Biochemist: The target is a DUF3368 domain-containing protein from the Bacteroidota/Chlorobiota group.

Target sequence: MAVVSDTSPLSYLVLIGKIDALHVLYGEILIPPAVAAELSHPDGPDSTRQWIEEPPDWLRVAEGPEEAAREVGPSPTDTLWSLDLGERQAIWLAEEAGAEALLIDERDGRQVAKQRGVPVTGTIGVLDEAASEGLVDVRQADDRLRETSLRASEELYQWLLSRHE

Starting minibinder sequence: MLVYYKKGNSVFIPELEDGLIAVQYEDDGEEGYSILTDPEVDESELEEVTAEEALEILEDAEDFNDNIGNQEVSEQISEIIEYVKENQ

Predicted structure:
Amino acid sequence: MAVVSDTSPLSYLVLIGKIDALHVLYGEILIPPAVAAELSHPDGPDSTRQWIEEPPDWLRVAEGPEEAAREVGPSPTDTLWSLDLGERQAIWLAEEAGAEALLIDERDGRQVAKQRGVPVTGTIGVLDEAASEGLVDVRQADDRLRETSLRASEELYQWLLSRHE
Amino acid sequence: MLVYYKKGNSVFIPELEDGLIAVQYEDDGEEGYSILTDPEVDESELEEVTAEEALEILEDAEDFNDNIGNQEVSEQISEIIEYVKENQ
Repeated sequence: MAVVSDTSPLSYLVLIGKIDALHVLYGEILIPPAVAAELSHPDGPDSTRQWIEEPPDWLRVAEGPEEAAREVGPSPTDTLWSLDLGERQAIWLAEEAGAEALLIDERDGRQVAKQRGVPVTGTIGVLDEAASEGLVDVRQADDRLRETSLRASEELYQWLLSRHE
Repeated sequence: MLVYYKKGNSVFIPELEDGLIAVQYEDDGEEGYSILTDPEVDESELEEVTAEEALEILEDAEDFNDNIGNQEVSEQISEIIEYVKENQ
């Protein structure tokens, strides 16, 4: 079963030093070319760029069609075309692969994915699963994540801690 | 017009036929949010909110559940959001 990721969950897991948990939890992770490009962007964190330049063998860049592969736009209630390229490609890849989950942190992207029947999970949800498997220390992960630019509510951080402390 | 209520991160949505739906956050529970029909509630703890304020709380609750991968609760909250929007 496939798991697809957007840029944000990969970047934050690299930054806090827990990216290998994805392999243990899910086996293989698929990303579209646009997400790979975002991870390698020169303005991004050095650790994230270094990681994607020598990716693990369990990370696969899956070629999808370019964003113009479909001539007919989404319905009026489908805002796929309002999303950035990485999010559009990640959702499309998840649909094509029949993914069991799309790892995605952005609210707008999650809404579109859900409308298209793609199950979603964010970085906090991944860490919850990882902690349940003994792969991460939740207090350490919480401390490290709060130092990043990840936008997550205080309720999410407290929920994560309360589940494992 | 329907009158909505909150208590912390929980929101209470009246139904047109005298029912009450709660999207209830429990800060010491494993599940975070639960959705209850006609819950027992201490009315003195409730704060009246506008539909716009209720929608903000609901959207935050939906996003919480999407982040942790709780698809069933998220979909139920999405339906409640549509209900509130239709009754403005």

Structural biologist: Every structure and every effect on binding here is predicted by a model, not measured.

Biochemist: What happens in the first round, with E59→D, F64→N and N67→L in the binder's first helix?

Structural biologist: E59 grazes target R107, and F64 rests against E155, L156 and W159. N67 hydrogen-bonds to target R110 and the backbone at G122, I124 and G125. Predicted binding is reduced. N64 reaches S153 but leaves W159, while L67 keeps main-chain bonds yet loses the one to I124. Leucine's side chain cannot hydrogen-bond, which may matter here.

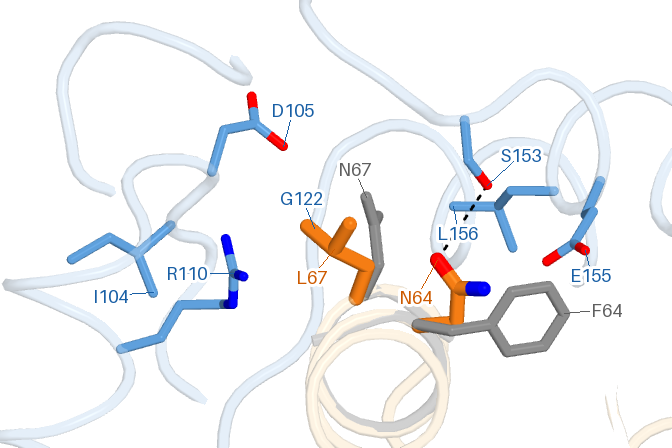
Binder N67→L and F64→N near target R110, G122, S153 and L156, with old side chains gray, new ones orange and target residues blue. Only one of the repeated predictions is pictured each time, with dashes for its possible hydrogen bonds; the description keeps to bonds found in a majority of the models.

Biochemist: And N9→A, G32→P, E59→Y and Q71→N?

Structural biologist: N9 hydrogen-bonds to target E155, while G32, E59 and Q71 only brush W159, R107 and P119, respectively. This variant comes out ahead in the prediction, so all four mutations carry forward. A9 still touches E155, loop residue P32 meets W159, and Y59 lies against R107. In the second helix, N71 nestles against K114, P119 and V120, bonding to V120's backbone. Turning glancing contacts into close ones probably helps, though no mutation can be credited alone.

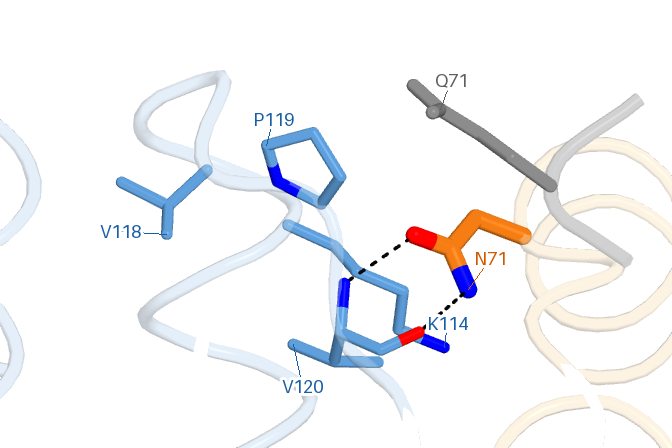
Binder Q71→N beside target K114, P119 and V120.

Biochemist: From that design, what about Y25→A, Y59→H, D60→A and E62→R?

Structural biologist: Y25, on the third strand, touches target E155, and Y59 touches R107. D60 and E62 form salt bridges with R151 and R107, respectively. By the model, the variant is less likely to bind. Both alanines lose contact, H59 hardly reaches R107, and R62 bonds to Q111 but sits near K114. Removing acids and adding arginine plausibly suits this positive patch poorly.

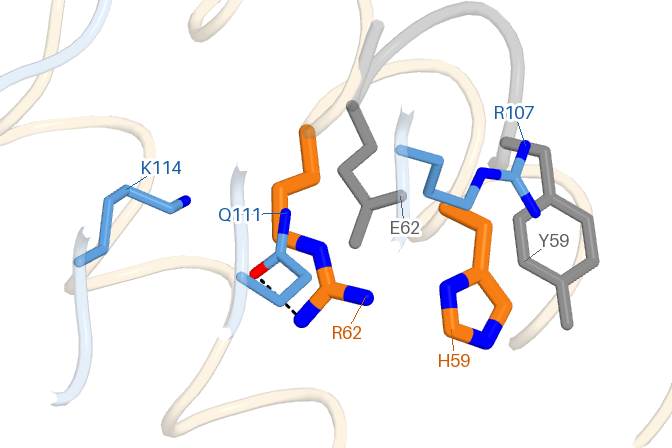
Binder E62→R and Y59→H near target R107, Q111 and K114.

Biochemist: How do Y25→R, Y59→F, N67→R and E75→Q fare?

Structural biologist: Y25, Y59 and E75 lean on target E155, R107 and K114, respectively, and N67 bonds along the backbone from G122 to G125. The result is a poorer predicted binder than the best design so far. Contacts fade at 25, 59 and 75. R67 gives up the T123 and I124 bonds and approaches R110, where like charges may repel.

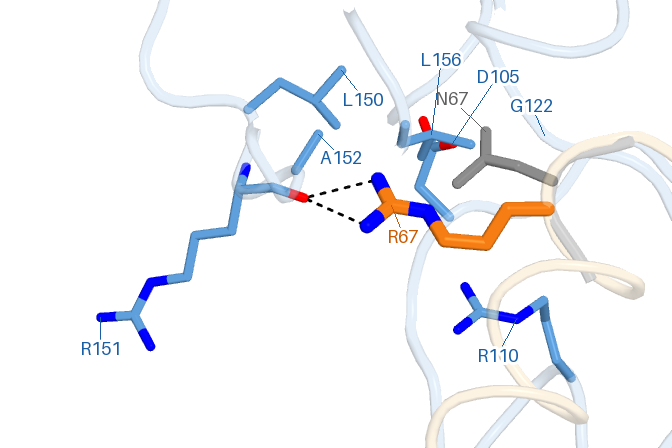
Binder N67→R among target R110, G122, R151 and L156.

Biochemist: Suppose the mutations are E30→F, E62→Q, F64→Y and I68→V.

Structural biologist: Loop residue E30 skims target R163, E62 pairs with R107, and F64 and I68 both meet W159. Together they are predicted to be harmful. F30 gains contact with R163, and Y64 and V68 keep their partners, but neutral Q62 forfeits the salt bridge. Binder G29 also loses its backbone bond to W159, and P32 leaves that ring, so the cost may be spread around.

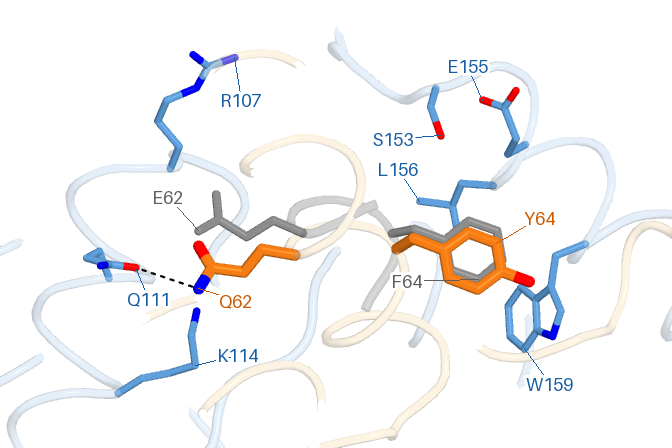
Binder F64→Y and E62→Q with target R107, Q111, L156 and W159.

Biochemist: What about E62→P, F64→Y, I68→T and N71→L?

Structural biologist: E62 holds target R107, F64 and I68 cover W159, and N71 bonds to V120. This variant falls far behind in the prediction. The model cannot place it reliably, so its contacts are unknown. Proline may disrupt the first helix, and leucine lacks the amide of N71.

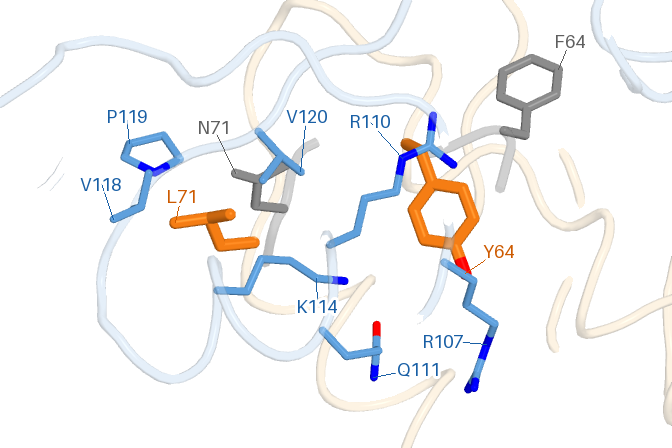
Binder F64→Y and N71→L, laid onto the earlier design's pose, with target R107, K114 and V120.

Biochemist: And F64→Y with D66→E, N67→D and N71→D?

Structural biologist: F64 sits against target L156 and W159, D66 pairs with K114, and both asparagines bond to target backbone. Predicted binding is greatly reduced. The binder shifts, with Y64 reaching D128 and R163, and E66 and D67 pairing with R110. D71 loses contact, and D67 lacks the T123 and I124 bonds. Aspartate's side chain cannot donate hydrogen bonds as asparagine's does, and extra salt bridges apparently do not compensate.

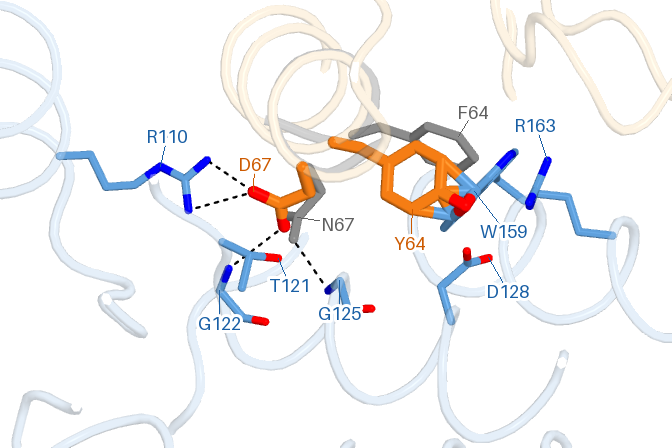
Binder N67→D and F64→Y near target R110, D128 and R163, with the old binder laid onto the new pose.

Biochemist: What comes of Y25→F, Y59→E and N71→Q?

Structural biologist: The tyrosines contact target E155 and R107, while N71 fits against K114, P119 and V120. The model rates this variant less likely to bind. F25 keeps its contact and E59 gains a salt bridge to R107, but Q71 only skirts V118 and P119. Its extra methylene may misplace the amide for bonding to V120.

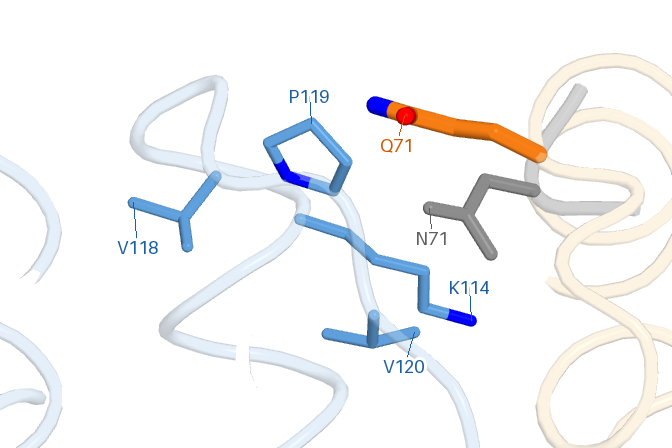
Binder N71→Q beside target V118, P119 and V120.

Biochemist: How about V11→A, F64→S and E75→M?

Structural biologist: V11, on the second strand, has no lasting target contact. F64 touches target E155, L156 and W159, and E75 touches K114. This is a better predicted binder and becomes the best design so far, with all three mutations kept. A11 remains off the interface, M75 lies along K114, and S64 touches only L156. Binder Y25 now bonds to the backbone of E155 and W159, and P32 reaches L156. The smaller serine may let them settle closer, although it is not tested alone.

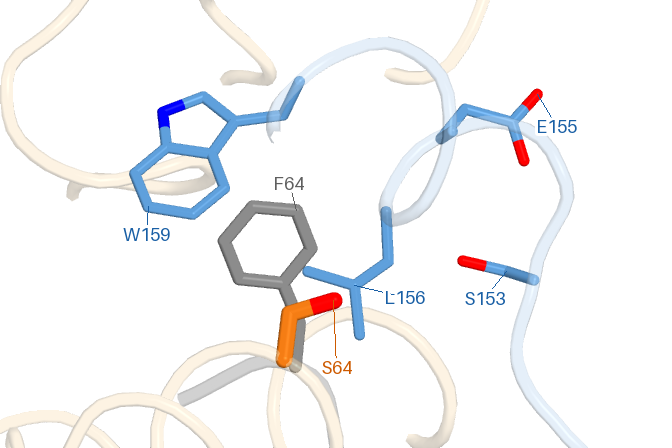
Binder F64→S facing target E155, L156 and W159.

Biochemist: On that background, what do E30→W, E31→Y and S64→Y do?

Structural biologist: Both loop glutamates graze target W159, and S64 touches L156. They are predicted to be very harmful as a set. Neither new loop aromatic finds a steady partner. Y64 reaches W159, but the backbone bonds made by binder Y25 and G29 disappear, consistent with bulk at 64 crowding them out.

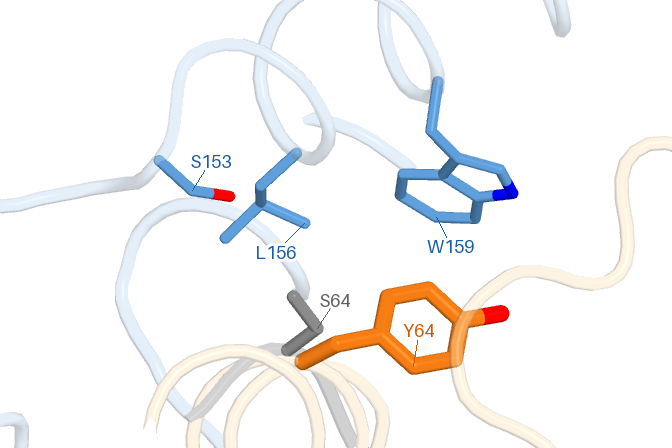
Binder S64→Y near target L156 and W159.

Biochemist: And G29→V, D63→L, S64→L and D66→W?

Structural biologist: G29's backbone bonds to target W159, S64 meets L156, and D63 and D66 pair with R110 and K114, respectively. Predicted binding drops sharply. Both leucines touch L156 and W66 spreads from R110 to G122, but those salt bridges vanish, as do the hydrogen bonds from binder positions 25 and 29. Hydrophobic bulk seems a poor substitute for these polar contacts.

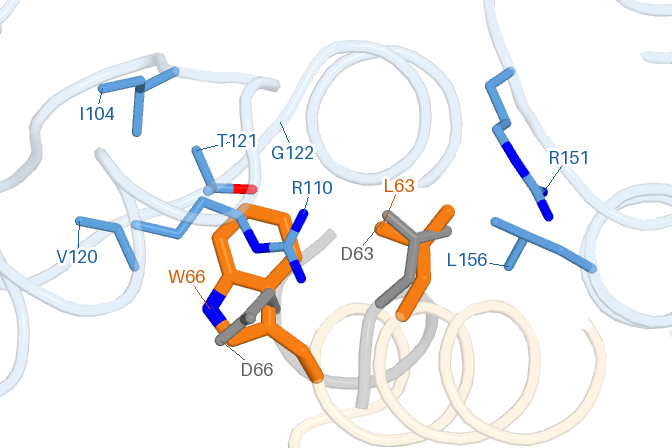
Binder D66→W and D63→L with target R110, V120, G122 and L156.

Biochemist: What follows from E30→V, S64→D and N71→Y?

Structural biologist: E30 brushes target W159 and R163, S64 touches L156, and N71 bonds to V120. The variant is much less likely to bind, by the model. V30 stays peripheral and D64 bonds to S153. Y71 retains K114 and P119 but loses the V120 bond, while binder Y25 and G29 lose theirs to W159. Those losses may outweigh the gains.

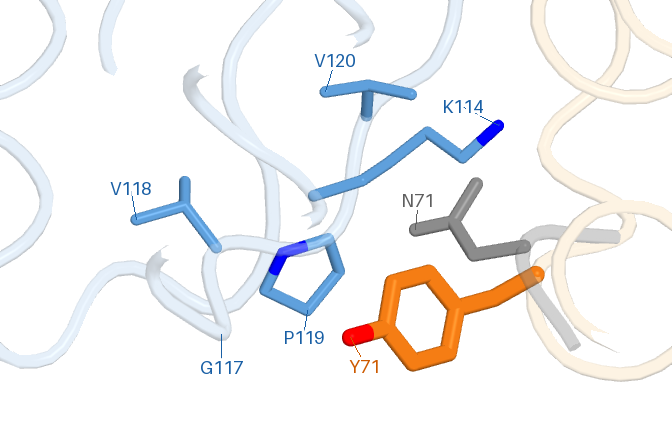
Binder N71→Y beside target K114, P119 and V120.

Biochemist: What about E62→D, D66→I and G69→E?

Structural biologist: E62 and D66 pair with target R107 and K114, and G69, between the helices, lies lightly against V120 and T121. This is a far poorer predicted binder. No trustworthy arrangement emerges, so any reason is tentative. Isoleucine removes a charge partner, and replacing glycine could strain the turn.

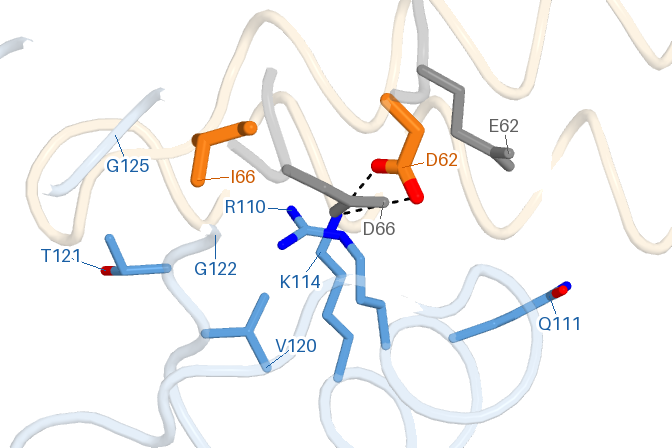
Binder D66→I and E62→D with target R110, K114 and V120.

Biochemist: How does a round of D27→E, G29→M, Y59→F and N67→A go?

Structural biologist: Loop residue D27 skims target W159 and S162, G29 bonds to W159, Y59 meets R107, and N67 grips G122 through G125. It comes out behind in the prediction. E27 reaches S162, and M29 and F59 preserve their contacts. A67 keeps its main-chain bonds but loses those to T123 and I124, along with its packing, which is a plausible cost.

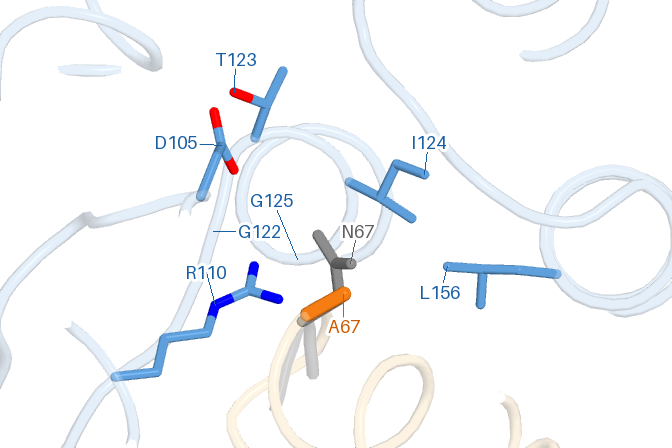
Binder N67→A beside target G122, T123, I124 and G125.

Biochemist: And Y25→K, E31→R and N67→H?

Structural biologist: Y25 bonds to the backbone of target E155 and W159, E31 grazes W159, and N67 bonds from G122 to G125. Predicted binding is reduced. H67 reproduces asparagine's hydrogen bonds and R31 stays marginal. K25 touches E155 without tyrosine's backbone bonds, so position 25 may be responsible.

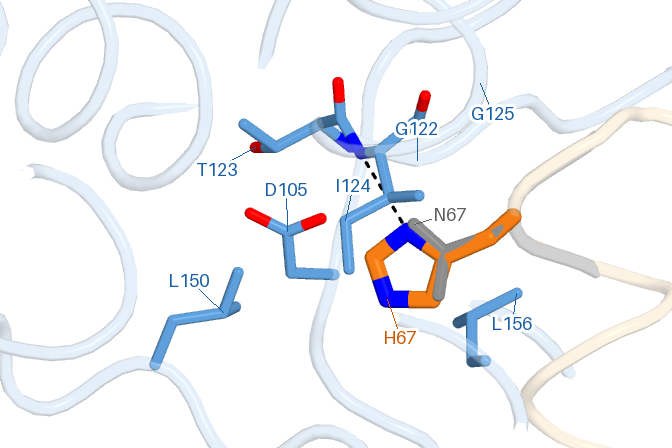
Binder N67→H among target G122, T123, I124 and L156.

Biochemist: What if P32→G, Y59→E, S64→F and N71→Q restore those starting residues?

Structural biologist: P32 touches target L156 and W159, Y59 meets R107, S64 meets L156, and N71 bonds to V120. The combination is predicted to be harmful. E59 pairs with R151 and F64 regains W159, but G32 loses contact and Q71 keeps only K114. Binder Y25 and G29 lose their backbone bonds, again suggesting that a ring at 64 competes with them.

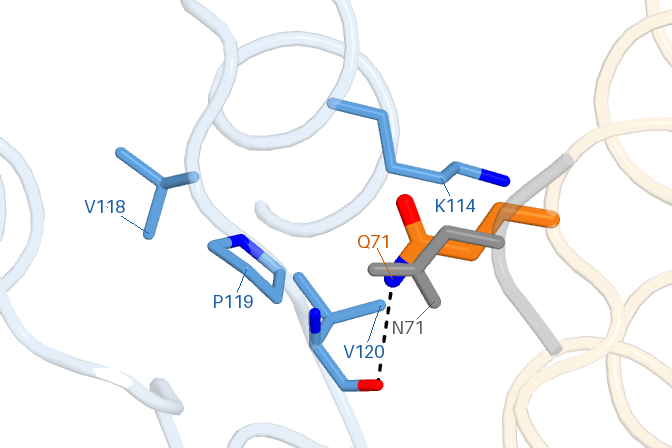
Binder N71→Q near target K114, P119 and V120.

Biochemist: And P32→D, Y59→S, E62→M and I68→K?

Structural biologist: P32 and I68 flank target W159, while Y59 and E62 engage R107. The prediction puts this variant far behind. S59 and M62 still touch R107, though M62 cannot form the salt bridge. K68 pairs with E155, but D32 scarcely reaches W159 and binder Y25 loses its backbone bonds. Charges may suit the surroundings of that tryptophan poorly.

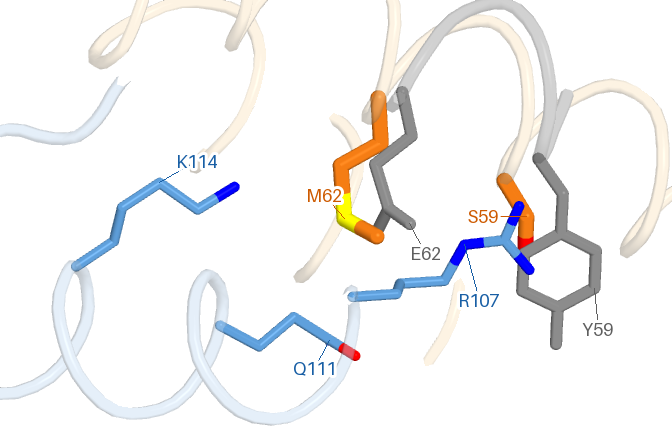
Binder E62→M and Y59→S with target R107, Q111 and K114.

Biochemist: Which design is best overall?

Structural biologist: The one from round nine, carrying N9→A, V11→A, G32→P, E59→Y, F64→S, Q71→N and E75→M. It is a far better predicted binder than the start, and the model is confident of its interface.

Final sequence: MLVYYKKGASAFIPELEDGLIAVQYEDDGEEPYSILTDPEVDESELEEVTAEEALEILYDAEDSNDNIGNNEVSMQISEIIEYVKENQ

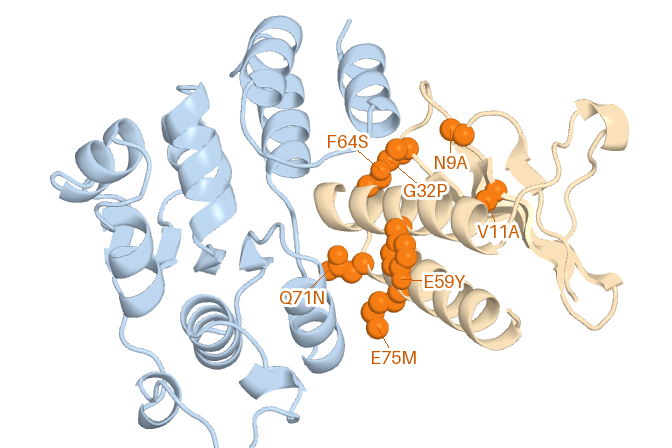
The whole final complex, with the target pale blue, the binder pale orange and side chains that differ from the start as orange spheres.

Biochemist: So what does this target want from a binder?

Structural biologist: The predictions favor three features, inferred from mutations made in groups. Target R107, R110 and K114 suit acids at binder positions 62, 63 and 66, with Y59 and M75 alongside. The target backbone from V120 to G125 suits compact hydrogen-bonding side chains, N67 and N71. Around target E155, L156 and W159, the preference is for Y25 and G29 supplying hydrogen bonds, nonpolar P32 and I68, and a small, neutral S64.

The predictions disfavor bulk at 64, replacing those acids with hydrophobic or positive residues, charges at 32 or 68, and longer side chains at 71. New salt bridges or broader packing do not appear to repay the loss of hydrogen bonds to the target's backbone.